# Fitting a helical minibinder to a GNAT acetyltransferase

The site on this GNAT family N-acetyltransferase poses a mixed chemical problem. Small nonpolar side chains and aromatic rings lie beside charged residues and exposed backbone groups, so a binder has to cover the greasy patches while leaving the polar atoms a partner or access to water.

The target sequence: MTIRRATIADIPTLMDLLQQVLYVHHVARPDLFQEKGVKYTEDELAALIADDNRPIFVYEDDNGKVLAHMFTIVEDVSAPKVPQKTLFIDDLCVDEAARGQKIGEKLYQFALKYAKEIGCYNLTLNVWSANKSAVRFYERQGMTPQETRMEQIID

The starting design, an 84-residue minibinder: SRREAERVAMEAVMTLGGLSLLGFDDSEGEKVFEEFLRELERVDPERARRAREKKEELVRAGGVTTSQMFRIFYEVSEEYLRER

Every structure and binding outcome here was computed rather than measured. In each round, the current lead was mutated and the variant compared with it.

## The first helix and the loop beyond

In round 1, the predicted binding outlook for Met14Val was negative. The methionine, in the binder's first helix, had rested against target Ala28, Trp128, Ala130 and Asn131, and the valine variant could not be placed with confidence. A short, branched side chain probably could not span that patch.

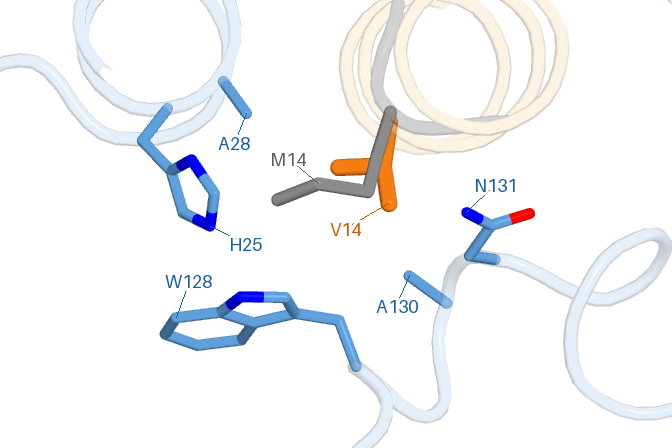
Met14Val, with the old side chain in gray, the new one in orange, and target His25, Ala28, Trp128, Ala130 and Asn131 in blue. The close-ups each come from a single predicted structure, whose polar contacts are dashed; the text goes by what most predictions agree on, which may be fewer bonds.

Round 2 placed Leu21Asp below the current lead in predicted binding. The leucine had nestled against target Gln20, Val21 and Val24 while its backbone hydrogen-bonded to that of target Val94. Aspartate left no reliable binding mode, plausibly because burying a charge among valines is costly.

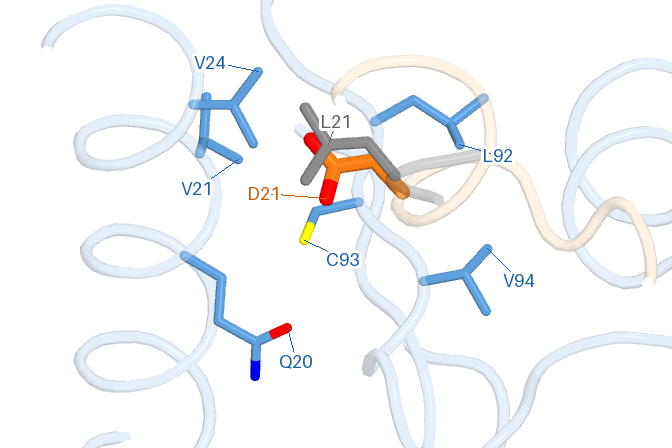
Leu21Asp, laid onto the earlier design's pose, near target Gln20, Val21, Val24 and Val94.

Round 3 evaluated Asp25Leu, which was expected to bind more weakly than the current lead. This loop aspartate had only grazed target Gly100, yet the leucine variant's placement was uncertain. So faint a contact did not explain the loss.

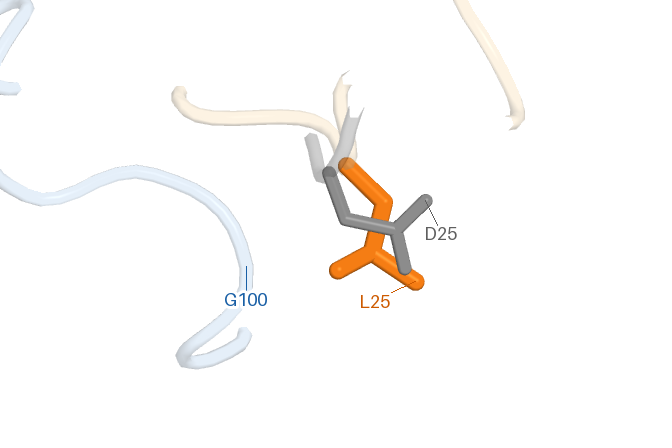
Asp25Leu beside target Gly100.

For Asp26Trp/Thr65Glu in round 4, modelled binding was lower. Binder Asp26, in the second helix, had formed a salt bridge with target Arg99, and the binder's loop residue Thr65 had leaned on the same arginine. No convincing complex emerged. Losing the charge pair may have hurt, but neither mutation was tested alone.

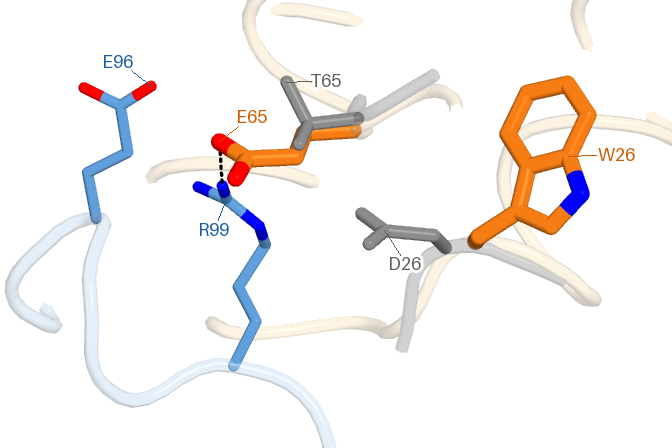
Asp26Trp/Thr65Glu with target Glu96 and Arg99.

Round 5 brought Glu11Met/Gly18Val, and its computed outlook was unfavorable. In the binder's first helix, Glu11 had touched target Ala130, while Gly18 had brushed target Val24 and Asn131. The variant had no dependable pose. Valine may have crowded a spot sized for glycine, though the methionine could also have contributed. The starting design remained the current lead.

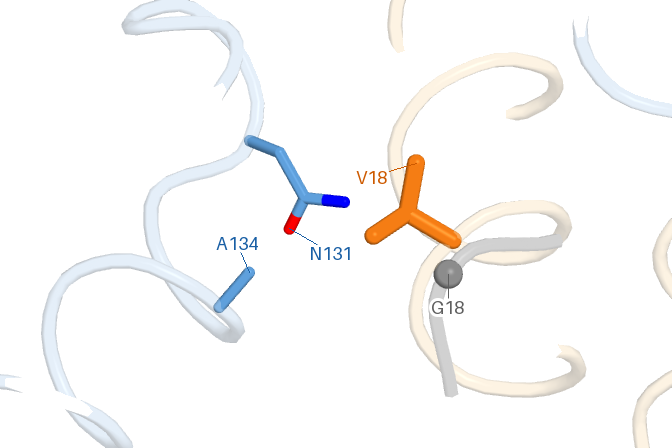
Gly18Val near target Asn131 and Ala134.

## Around target Val27 and Ser133

In round 6, the prediction put Tyr74Lys above the current lead, and it was carried forward. At this fourth-helix position, both side chains lay against target Val27, which lysine can do with its hydrocarbon stem. Elsewhere, binder Met10 gained contact with target Ala28, and binder Glu35 formed a salt bridge with target Arg136. The benefit may therefore have come from a small shift in how the binder sat.

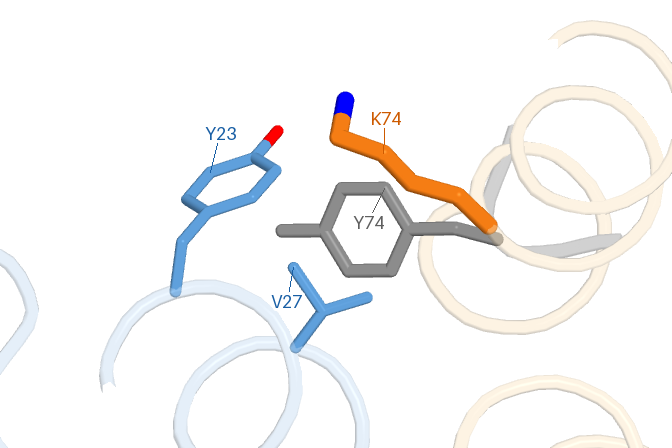
Tyr74Lys beside target Tyr23 and Val27.

Round 7 evaluated Leu19Phe/Gly23Glu, which was predicted to bind far more weakly. Binder Leu19 had rested on target Ser133, and binder Gly23, in the loop after the first helix, had shared a backbone hydrogen bond with target Gly100. The variant could not be positioned reliably. Glycine allows turns that other residues resist, so glutamate may have distorted the loop, or the phenyl ring may have been too bulky.

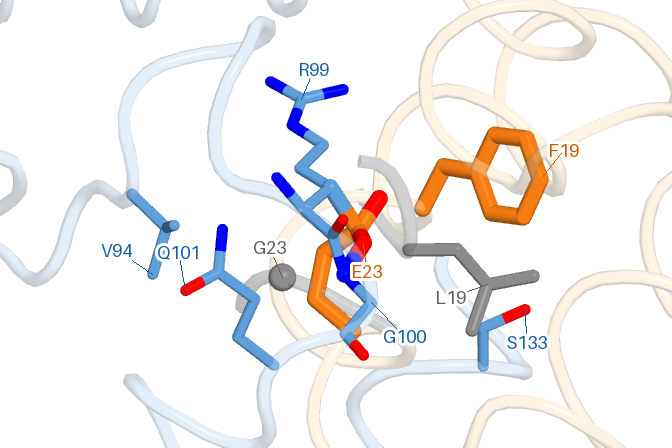
Leu19Phe/Gly23Glu with target Arg99, Gly100, Gln101 and Ser133.

For Thr15Ser in round 8, predicted binding was far higher, making this variant the current lead. The first-helix threonine had hydrogen-bonded to the backbone of target Ala130 and Lys132 and pressed against target Lys132 and Ser133. Serine kept those bonds, gave up the packing, and added a hydrogen bond from its own backbone to target Ser133. Shedding the methyl group probably let the helix settle into better bonding geometry.

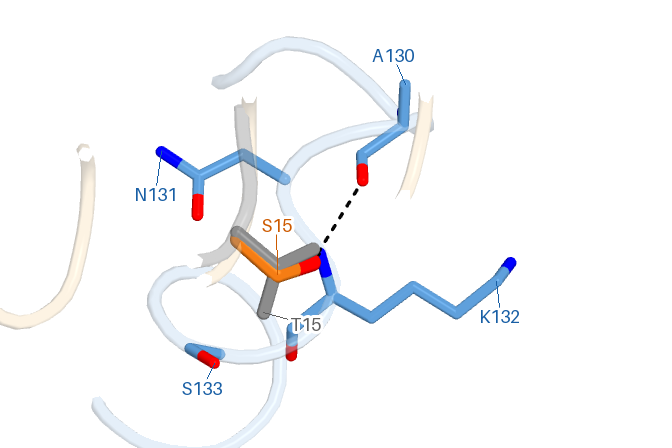
Thr15Ser among target Ala130, Asn131, Lys132 and Ser133.

The modelled outlook for Glu11Ile/Val13Phe in round 9 was strongly negative. Binder Glu11 had met target Ala130, and binder Val13 had sat against target Val27 and Ala28. No trustworthy pose remained. Phenylalanine may have been too large for that surface, but its effect could not be separated from the isoleucine's.

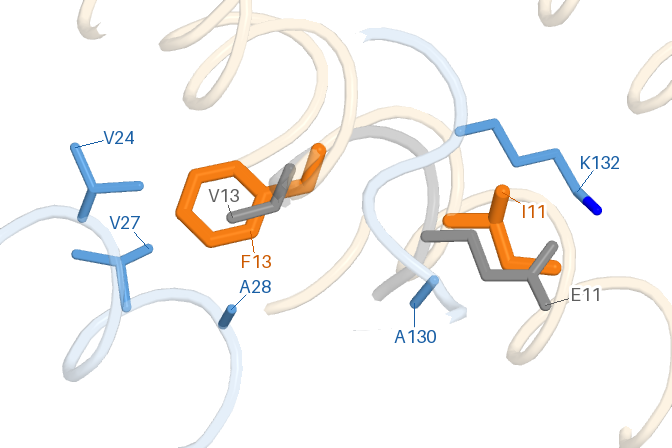
Glu11Ile/Val13Phe with target Val24, Val27, Ala28, Ala130 and Lys132.

Round 10 put Val13Leu about level with the current lead in predicted binding. Leucine covered target Val27 and Ala28 just as valine had, and binder Met10 picked up a contact with target Arg29. The patch seemed to accept a slightly longer aliphatic side chain without rewarding it, and valine stayed.

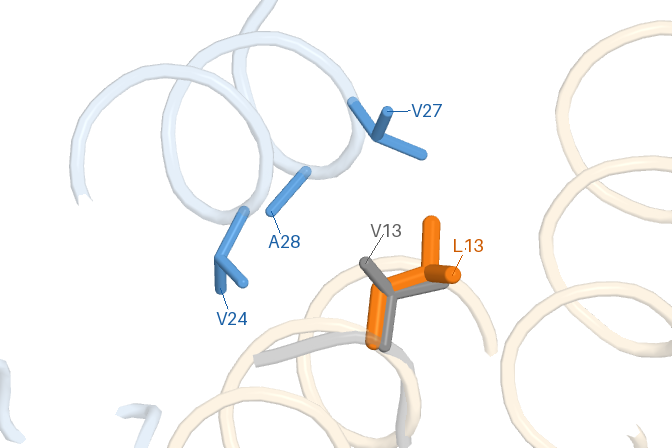
Val13Leu facing target Val24, Val27 and Ala28.

## Around target Glu96, Tyr23 and Ala130

Round 11 evaluated Ser20Ile/Arg71Glu, which was expected to bind more strongly and became the current lead. In the first helix, serine had only skimmed target Val94 and Arg99, whereas isoleucine packed against target Glu96. Binder Arg71 had paired with that glutamate in the starting design but no longer held a steady contact, and its replacement just reached target Tyr23. Binder Asp26 also gained packing against target Arg99. The larger nonpolar surface at binder position 20 may have helped, although the gain belonged to the pair.

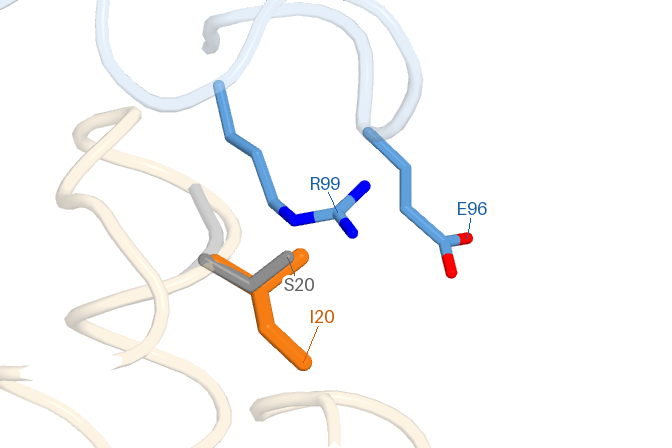
Ser20Ile beside target Glu96 and Arg99.

For Glu11Leu/Lys74Leu in round 12, computed binding was far lower. The leucines kept their predecessors' partners, target Ala130 and Val27 respectively. However, binder Met14 lost contact with target His25, and binder Phe70 with target Val24. Trading these charges for greasy side chains apparently disturbed the neighboring fit.

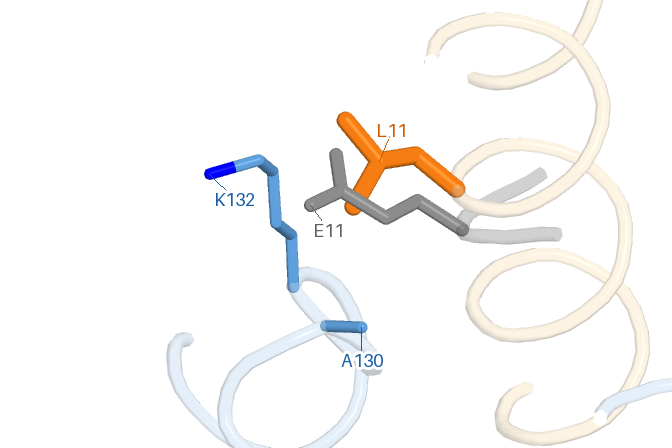
Glu11Leu near target Ala130 and Lys132.

In round 13, the predicted outlook for Leu19Arg/Phe70Gly was sharply negative. Binder Leu19 had contacted target Ser133, and binder Phe70, in the fourth helix, had covered target Tyr23, Val24 and Val27. The variant had no credible placement. Glycine removed the ring and may have loosened the helix, while arginine may have been unwelcome near the target's own positive charges.

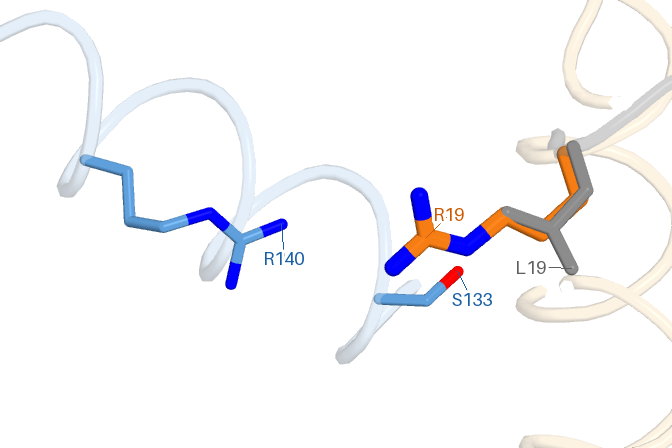
Leu19Arg with target Ser133 and Arg140.

Round 14 ranked Ser67Tyr roughly even with the current lead in modelled binding, and it was not kept. The fourth-helix serine had hydrogen-bonded to target Glu96. Tyrosine lay against that residue instead, and binder Leu21 lost its contact with target Gln20. The new packing may have just offset those losses.

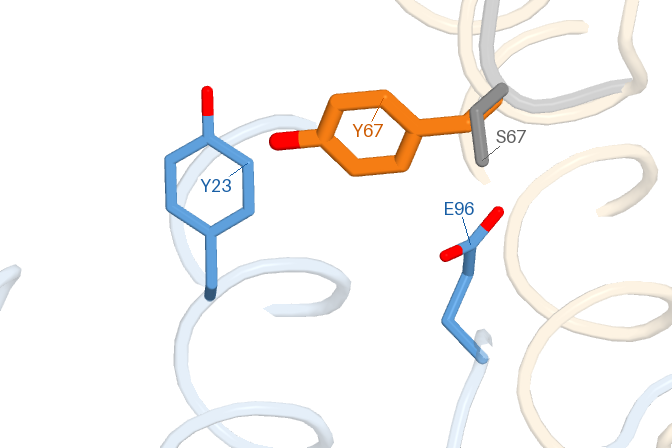
Ser67Tyr beside target Tyr23 and Glu96.

## The target's stretch from Ala130 to Arg140

Round 15 evaluated Glu11Tyr/Gly18Ser, which was predicted to bind much more weakly than the current lead. Tyrosine kept the glutamate's contact with target Ala130 and added target Lys132. Serine hydrogen-bonded to target Asn131, which glycine had barely reached, and binder Ser15 gained a bond to the backbone of target Ser133. These added contacts did not explain the drop, a reminder that a busier interface need not rank higher.

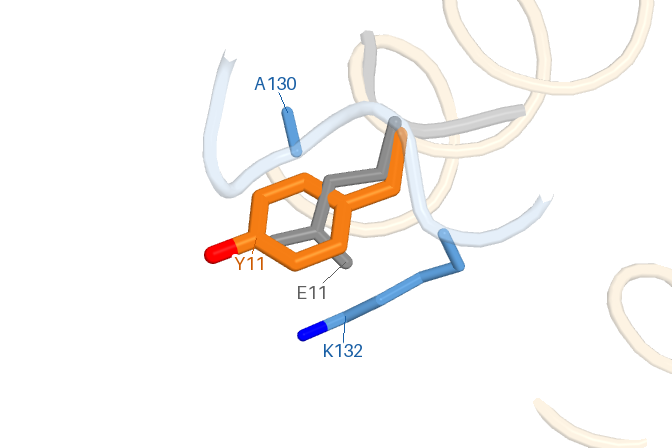
Glu11Tyr near target Ala130 and Lys132.

For Phe24Glu in round 16, predicted binding held about steady. The loop phenylalanine had rested on target Phe137, and glutamate kept that contact while adding a salt bridge to target Arg140. The charge pair plausibly made up for the missing ring, and the current lead was unchanged.

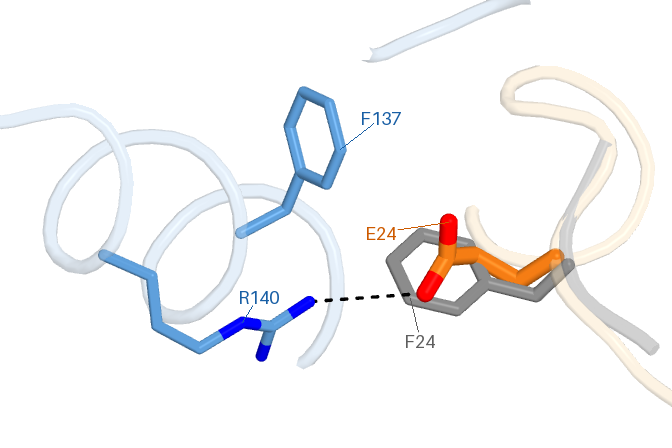
Phe24Glu with target Phe137 and Arg140.

## The whole interface

The best design carried Thr15Ser/Ser20Ile/Arg71Glu/Tyr74Lys. It had a confidently modelled interface and was predicted to bind far better than the start.

Its sequence: SRREAERVAMEAVMSLGGLILLGFDDSEGEKVFEEFLRELERVDPERARRAREKKEELVRAGGVTTSQMFEIFKEVSEEYLRER

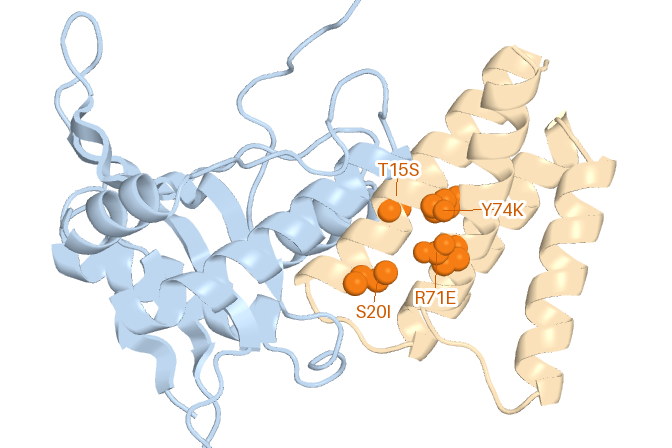
The final complex, with the target in pale blue, the binder in pale orange and the side chains that differ from the start as orange spheres.

The predictions favored a first helix that combined nonpolar packing with backbone hydrogen bonds. On the binder, that meant a long methionine at 14, a leucine at 21, a modest aliphatic residue at 13 and, most clearly, a serine at 15 facing the backbone of target Ala130 and Lys132. The backbone of binder residues 21, 22 and 23 bonded to target Val94, Gly104 and Gly100, respectively.

Around that core, the favored binder kept Phe70 over target Tyr23, Val24 and Val27, and offered acids at 26 and 35 to target Arg99 and Arg136. Lysine was preferred to tyrosine at binder position 74, and Ile20 and Glu71 helped as a pair. Binder positions 24 and 67 each accepted an aromatic or a smaller polar residue.

The predictions argued against valine at binder position 14, aspartate at 21 and leucine at 25. They also disfavored every variant that replaced binder Glu11, Gly18, Leu19, Gly23, Asp26 or Phe70. Those mutations came only in pairs, so individual blame remained uncertain, but the cautious course is to keep those residues, especially the interface glycines and the glutamate at 11.